Substitutions in an antibody Fv modeled against a heavy-metal-associated domain

The starting design is an antibody Fv directed at a heavy-metal-associated domain-containing protein from Betaproteobacteria.

Target: MEHRINIQGMSCGGCTAAVERTIVAVQGVEKVAVSLADQAAQVVFDPAVTTLATIEAAIEAAGYDVVR

Starting design: VH: EVQLVESGPALVKPTQTLTLTCSFSGFSLDTGEDDVSWIRQPPGKALEWLALIGPDDSDDYITYSSSLKTRLTISKDTSKSQVVLTMTNMDPVDTATYYCARTPLGYYLSYLAFDLWGRGTLVTVSS VL: QPVLTQPPSASGTPGQRVTISCSGSSSNIGIFYVSWYQQVPGTAPKLLIYGNNNRPSGVPDRFSGSKSATSASLAISGLQSEDEADYYCAAPDLSLGFGYVFGGGTKLTVL

In silico complex, binder last:
């Protein structure tokens, strides 16, 4: 399953590295591409293992705002 | 071949600053895909994660254990293939074996597990 | 004090199946991959299981991992005397910012 997550508060490369590490650690995530320019992450995950809501909650717990 | 080797003093007096060096080969922290962490283990006790440094687009990515962050500084010197941990105000309770370990960022390889460890260096803090 | 809770000891006889539990929370095991480490006394830890249930090259298939909700389990089937070691679980944790937490360790004795 592929989904784009819009993320407010990514201001620099360090923010993208933090978001990328956070998402890749979520069980069921298969691919992550984080773009500072797009203020977004493109995520591929197994919906039998995790949910979009779980991934979004991890991003928010790391200190970034998910925009829906 | 990928290796990590810790070095530093075997004995430190209370209040002194500890400096530990992790020397590595076979990967790069600037453009590579690996993070390096420091982890310690007091004699007969559990492992405790201390700090992490890894690649970032424009800067180093760094995180610290929340309980120890005021005492810790981690840095890298890529020209020497080294990561350095500094811990201030050492106390006898900080006596431990200190390990450096890596987490590969290649998402499919280890899912951020510590897949390679140095052999550790024992640091004794004695008054 | 460890954020992840393991029994402090476990035991079994050769050939038995032994399990070691690791109890965490929604800020760690509940959302993140779990890894397991074997530590023979006097040596550095060695990665045993990653991504909840994957074995790195060189780890026997009698070692397996599983996870349910906020808990993880390491299973050792066909227990052998060389399996006598300390075992640690670990996971990322976001309760105080991104970092890693370890279990308190389980000393496995082979009787």
């Amino acid at each position: 399953m592929e989904h784009r997550i819009n993320i407010q508060g990514m201001s620099c490369g360090g923010c993208t590295a933090a978001v990328e590490r956070t998402i890749v650690a979520v069980q069921g995530v298969e691919k992550v591409a984080v773009s500072l320019a797009d203020q977004a992450a493109q995520v591929v995950f197994d919906p039998a293992v995790t949910t979009l809501a779980t991934i979004e909650a991890a991003i928010e717990a790391a200190g970034y705002d998910v925009v829906r | 071949e990928v290796q990590l080797v810790e070095s530093g003093p075997a004995l430190v007096k209370p209040t002194q600053t500890l400096t530990l060096t992790c020397s590595f080969s076979g990967f790069s922290l600037d453009t590579g895909e690996d993070d390096v962490s420091w982890i310690r283990q007091p004699p007969g006790k559990a492992l405790e994660w201390l700090a992490l440094i890894g690649p970032d687009d424009s800067d180093d990515y760094i995180t610290y254990s929340s309980s120890l962050k005021t005492r810790l500084t981690i840095s890298k010197d890529t020209s020497k293939s080294q990561v350095v941990l500094t811990m201030t105000n050492m106390d006898p309770v900080d006596t431990a074996t200190y390990y450096c370990a890596r987490t590969p960022l290649g998402y499919y390889l280890s899912y951020l597990a510590f897949d390679l460890w140095g052999r550790g260096t024992l640091v004794t803090v004695s008054s | 004090q460890p954020v992840l809770t393991q029994p402090p000891s476990a035991s079994g006889t050769p050939g038995q199946r032994v399990t070691i539990s690791c109890s965490g929370s929604s800020s760690n095991i509940g959302i993140f991959y779990v890894s397991w480490y074997q530590q023979v006394p006097g040596t550095a830890p060695k990665l045993l299981i990653y991504g909840n249930n994957n074995r790195p090259s060189g780890v026997p298939d009698r070692f397996s991992g599983s996870k349910s909700a906020t808990s993880a389990s390491l299973a050792i089937s066909g227990l052998q005397s060389e399996d006598e070691a300390d075992y640690y679980c670990a996971a990322p944790d976001l309760s105080l910012g991104f970092g890693y937490v370890f279990g308190g360790g389980t000393k496995l004795t082979v009787l």

Nothing here is measured: structures and outcomes alike are computed. Binder residues are marked HC (heavy chain) or LC (light chain) and numbered sequentially along each chain; unmarked residues belong to the target.

The Fv sits along the target helix bearing Arg21, which pairs with HC Asp35 and touches HC Tyr61 and LC Phe98. LC CDR1 covers Ala25 through Gly28, while LC Asn52 and framework LC Lys67 hydrogen-bond to Gln27. LC Leu94 reaches Ala58 and Ala61 on a second helix. Each round modifies the parent sequence, the best design so far.

Round 1. With HC Y61L + HC Y107P + LC F32W + LC Y33W in place, the binder is predicted to fall far below the parent sequence. The original aromatics touch the Arg21 helix and the following loop. The variant cannot be placed reliably, so no individual substitution can be blamed.

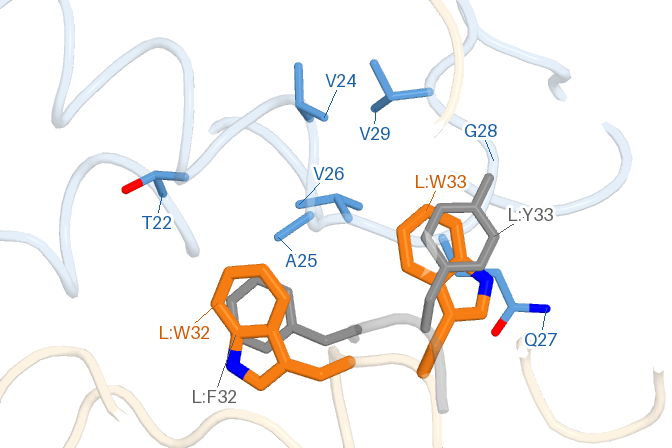
LC Y33W and LC F32W near target Ala25 through Gly28, with old side chains gray, new ones orange and target residues blue. Each close-up shows one of several predicted models, with close polar atoms joined by dashes; a bond that most other predictions lack is treated as absent in the text.

Round 2. For HC D56N + HC L112F + LC I31L + LC F98W, the predicted effect on binding is neutral. HC Asn56 keeps the hydrogen bond to the Gly14 backbone and adds packing, and HC Phe112 trades Val24 for Arg21. LC Leu31 loses Thr54, and LC Trp98 only grazes Thr22. Gains and losses may cancel; the parent sequence stays.

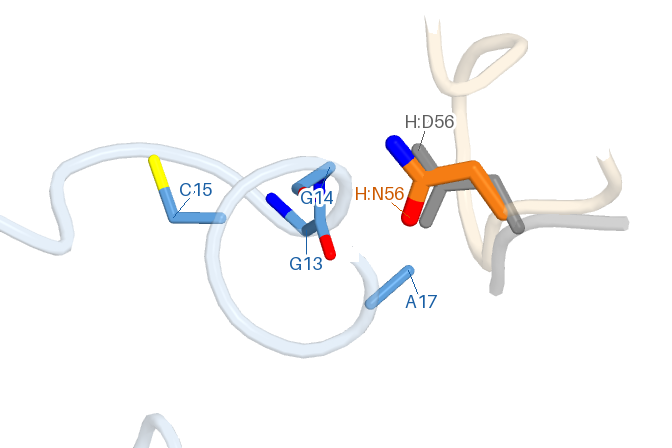
HC D56N beside target Gly14 and Ala17.

Round 3. The LC Y33F variant is predicted to bind less strongly than the parent sequence and is dropped. The CDR1 ring still lies against Ala25, Val26 and Gln27, but hydrogen bonds to the Gly28 and Ala25 backbones disappear. Only the hydroxyl is removed, suggesting that it helps seat this loop.

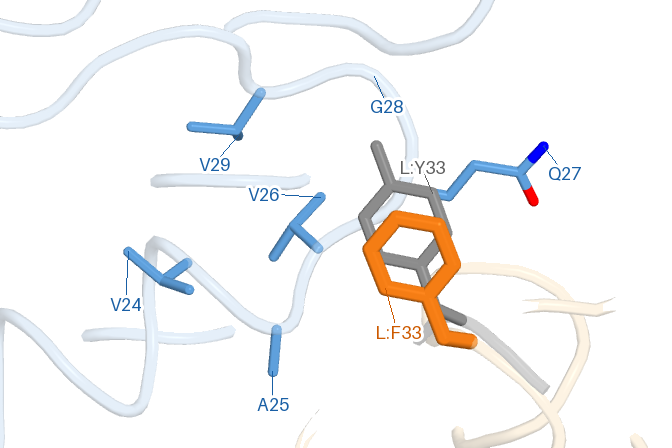
LC Y33F beside target Ala25 through Gly28.

Round 4. The modeled complex suggests that HC D35E + HC D60R tightens binding, and this becomes the parent sequence. The longer HC Glu35 keeps the Arg21 salt bridge. HC Arg60 in CDR2 bonds to the Gly63 backbone and rests on Tyr64, whereas the aspartate had no lasting contact. The pose shifts, and LC Tyr100 gains a hydrogen bond to Arg21 as HC Pro55 loses one. Credit cannot be divided here.

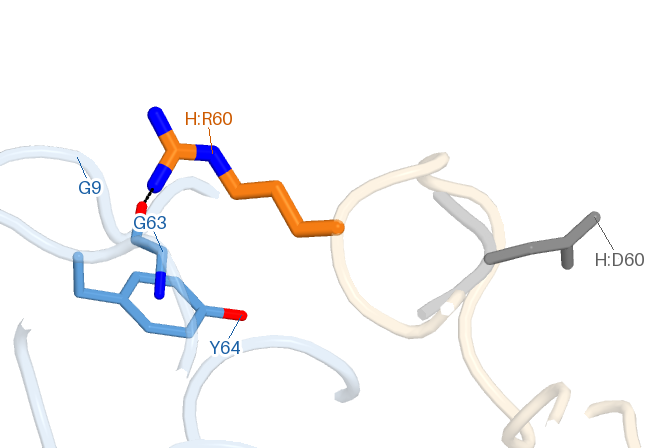
HC D60R near target Gly63 and Tyr64, with the old binder superposed on the new pose.

Round 5. With HC E35Q + HC Y61Q, the binder is expected to underperform the parent sequence, which is kept. The Arg21 salt bridge becomes a hydrogen bond from a neutral amide. HC Gln61 gives up the tyrosine's contacts with Ala18 and Arg21, and LC Tyr100 also releases Arg21. Losing the charge, the ring or both could explain the decline.

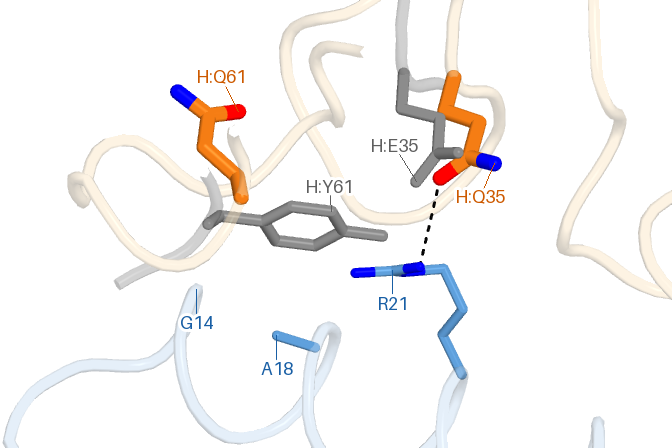
HC Y61Q and HC E35Q around target Ala18 and Arg21.

Round 6. The computed effect of HC R60G is neutral, and the arginine stays. Glycine loses the Gly63 bond and scarcely reaches Tyr64, so those contacts seem dispensable. The round 4 gain may instead reflect HC Glu35 or the removal of HC Asp60.

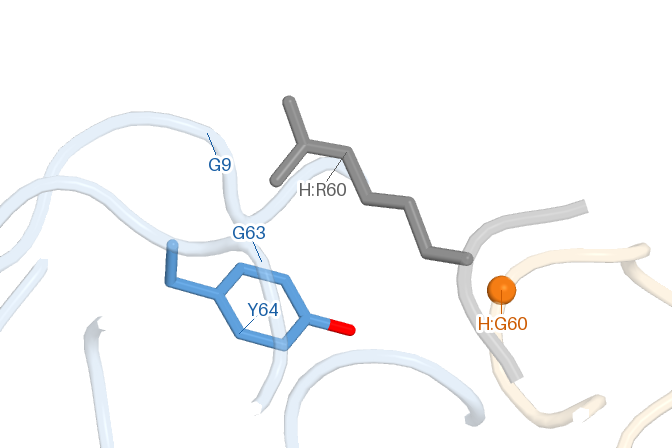
HC R60G near target Gly63 and Tyr64.

Round 7. The LC F98V variant is predicted to bind more strongly and becomes the parent sequence. The CDR3 phenylalanine lay against Arg21, Thr22 and Ala25; valine instead touches Ala62, and its backbone hydrogen-bonds to Arg21. A smaller side chain plausibly lets the main chain approach the arginine.

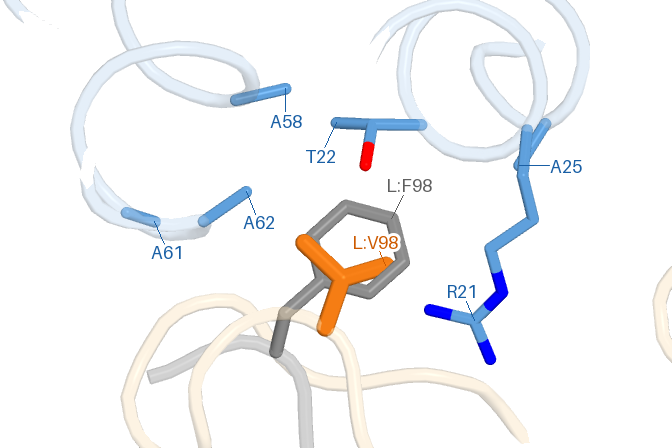
LC F98V among target Arg21, Thr22, Ala25 and Ala62.

Round 8. The model suggests that HC E33D + HC L109N leaves binding about the same, and the pair is not kept. These CDR1 and CDR3 positions make no persistent target contact before or after, which fits their tolerance.

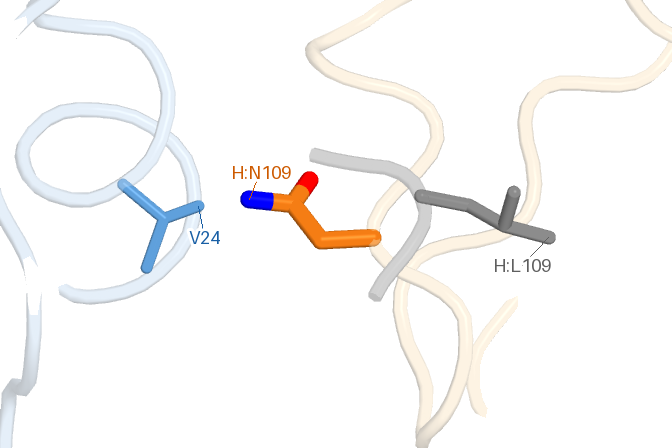
HC L109N with target Val24.

Round 9. With LC Y33K, predicted binding falls far below that of the parent sequence, which stands. The tyrosine now packs only on Gln27, while lysine adds backbone contacts at Val24, Ala25 and Val29. Elsewhere, hydrogen bonds from LC Lys67 to Gln27 and LC Val98 to Arg21 vanish. A flexible cation may gain local bonds while unsettling the wider interface.

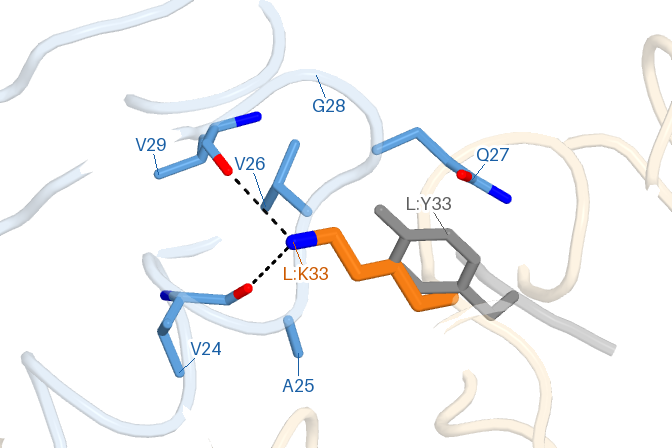
LC Y33K beside target Val24 through Val29.

Round 10. For HC L52E + HC R60H + LC N52S + LC Y100W, the prediction is strongly unfavorable, and the set is discarded. HC Glu52 adds a salt bridge to Arg21, but LC Trp100 and LC Val98 lose their hydrogen bonds to it. LC Ser52 lets go of Gln27, and HC His60 lacks the bonds the arginine now makes to Gly9 and Ser11. The added charge pair apparently cannot compensate.

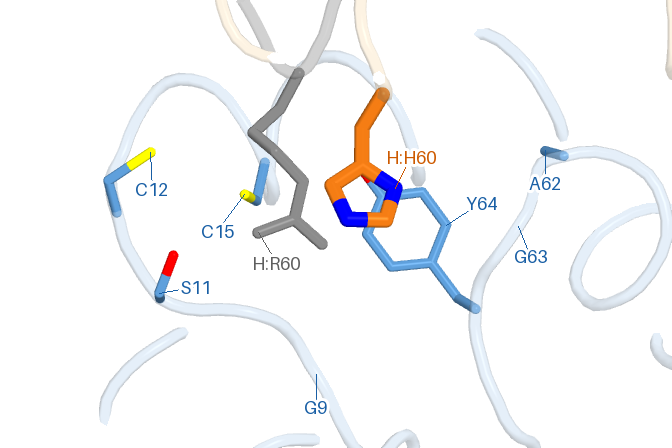
HC R60H near target Gly9, Ser11 and Cys15.

Round 11. The HC R60Y + LC G97D variant is expected to bind less strongly than the parent sequence and is set aside. HC Tyr60 loses the Gly9 and Ser11 bonds, while LC Asp97, like the glycine, merely brushes Ala61. Since removing HC Arg60 was tolerated earlier, the cost may come from the bulky ring or from constraining and charging LC CDR3.

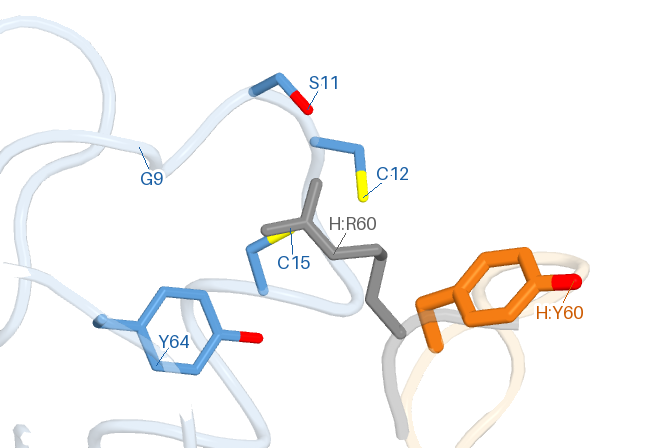
HC R60Y near target Gly9, Ser11 and Cys15.

Round 12. The modeled complex suggests that HC D56G + HC Y107E + LC I31V + LC P92L tightens binding, making it the parent sequence. LC Leu92 in CDR3 packs against Arg21, which the proline did not engage, and LC Val31 preserves the isoleucine's contacts. HC Gly56 and HC Glu107 release Gly14 and Val24, respectively, and LC Tyr100 loses its Arg21 bond. Better enclosure of Arg21 is a plausible explanation, though no substitution is isolated.

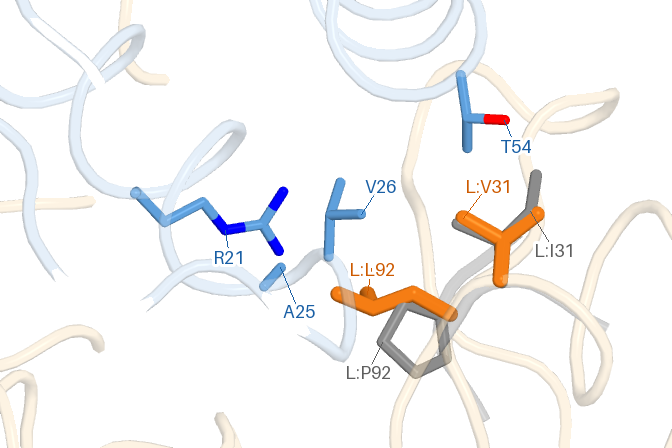
LC I31V and LC P92L with target Arg21, Val26 and Thr54.

Round 13. With HC L52I + HC D57H + HC S110I + LC N52Y, the binder is predicted to trail the parent sequence badly and is dropped. HC Ile110 gains Val24, while HC Ile52 and HC His57 remain marginal or out of contact. LC Tyr52 forfeits the CDR2 hydrogen bond to Gln27, and LC Val98 loses its Arg21 bond. These polar losses may outweigh the new packing.

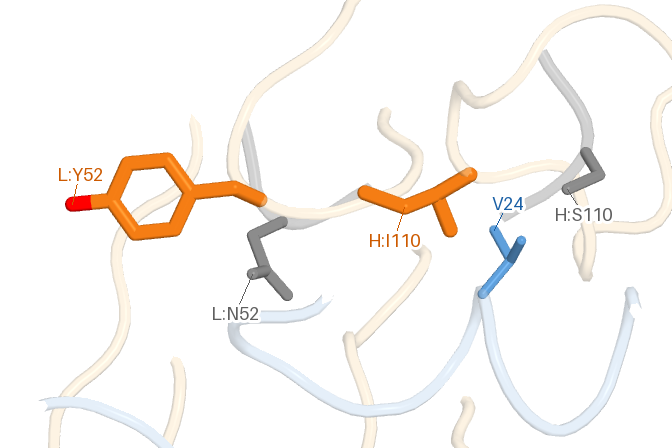
LC N52Y and HC S110I with target Val24, the old binder superposed on the new pose.

Round 14. The computed effect of HC L112G is neutral, and the leucine is retained. Its CDR3 packing against Arg21 and Ala25 disappears, so that contact seems to contribute little.

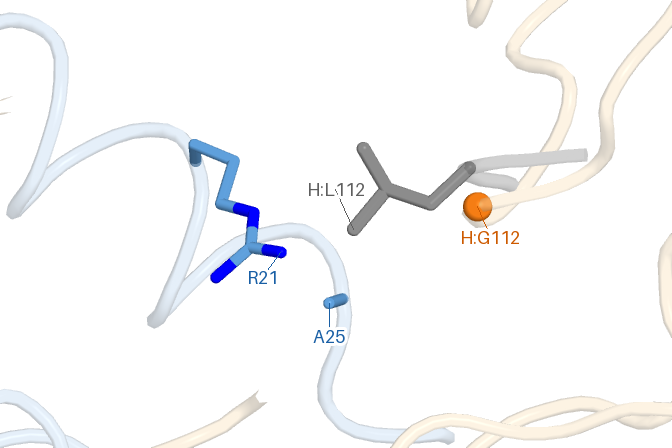
HC L112G near target Arg21 and Ala25.

Round 15. The HC E35Y + HC L112D variant is predicted to bind less strongly than the parent sequence and is not adopted. HC Tyr35 touches Arg21 but cannot form a salt bridge, HC Asp112 hardly reaches it, and HC Tyr61 loses Ala18 and Arg21. Given round 14, the missing glutamate is the likelier cause, although the new aspartate may contribute.

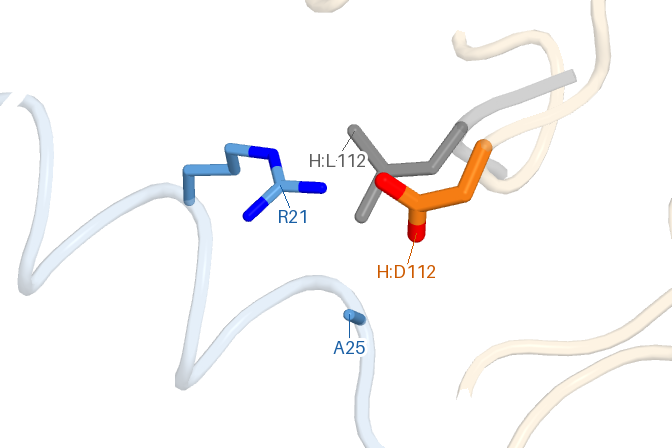
HC L112D near target Arg21 and Ala25.

Round 16. The model suggests that HC S58Y + LC Y33S + LC L92K + LC Y100D greatly loosens binding, so the parent sequence stays. HC Tyr58 extends contact from Gly14 to Cys12 and Gly13, but LC Ser33 loses Ala25 and LC Asp100 finds no partner. LC Lys92 replaces nonpolar packing with a positive charge beside Arg21, probably a repulsive arrangement, and the LC Val98 bond again breaks.

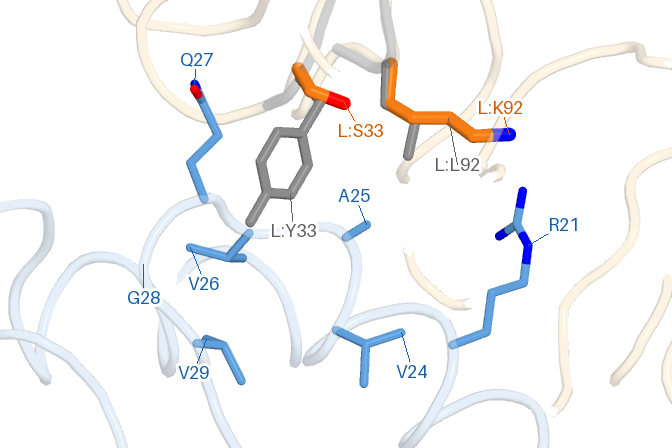
LC Y33S and LC L92K with target Arg21, Ala25 and Gln27.

Round 17. With LC V31I, the binder is expected to match the parent sequence, and valine stays. Both branched residues pack on Val26 and Thr54 and pair backbones with Gln27, suggesting that the round 12 gain arose from its other substitutions.

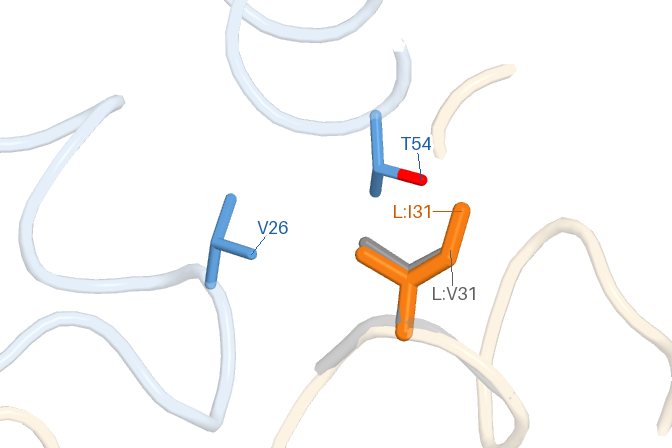
LC V31I beside target Val26 and Thr54.

The best design is that of round 12, carrying HC D35E + HC D56G + HC D60R + HC Y107E + LC I31V + LC P92L + LC F98V. It has a confidently modeled interface and is predicted to bind far better than the starting design.

Final design: VH: EVQLVESGPALVKPTQTLTLTCSFSGFSLDTGEDEVSWIRQPPGKALEWLALIGPGDSDRYITYSSSLKTRLTISKDTSKSQVVLTMTNMDPVDTATYYCARTPLGEYLSYLAFDLWGRGTLVTVSS VL: QPVLTQPPSASGTPGQRVTISCSGSSSNIGVFYVSWYQQVPGTAPKLLIYGNNNRPSGVPDRFSGSKSATSASLAISGLQSEDEADYYCAALDLSLGVGYVFGGGTKLTVL

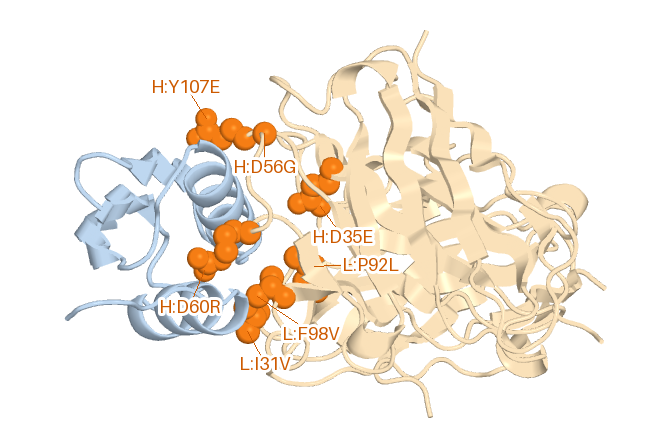
The whole final complex, with the target pale blue, the binder pale orange and side chains differing from the start as orange spheres.

The predictions favor a binder organized around Arg21: glutamate at HC 35 for the salt bridge, with tyrosine at HC 61 and leucine at LC 92 for packing, though these are tested only in combinations. Valine is preferred to phenylalanine at LC 98, and loss of its backbone bond to Arg21 repeatedly accompanies large predicted declines.

At Ala25 through Gln27, the models favor tyrosine at LC 33, valine or isoleucine at LC 31, and preserving the hydrogen bonds from LC Asn52 and LC Lys67. HC 60 and HC 112 each tolerate glycine, so their side-chain contacts appear secondary. The changes to avoid, on these predictions, are replacing LC Tyr33, removing the HC 35 charge, placing a cation beside Arg21, and trading hydrogen bonds for bulk.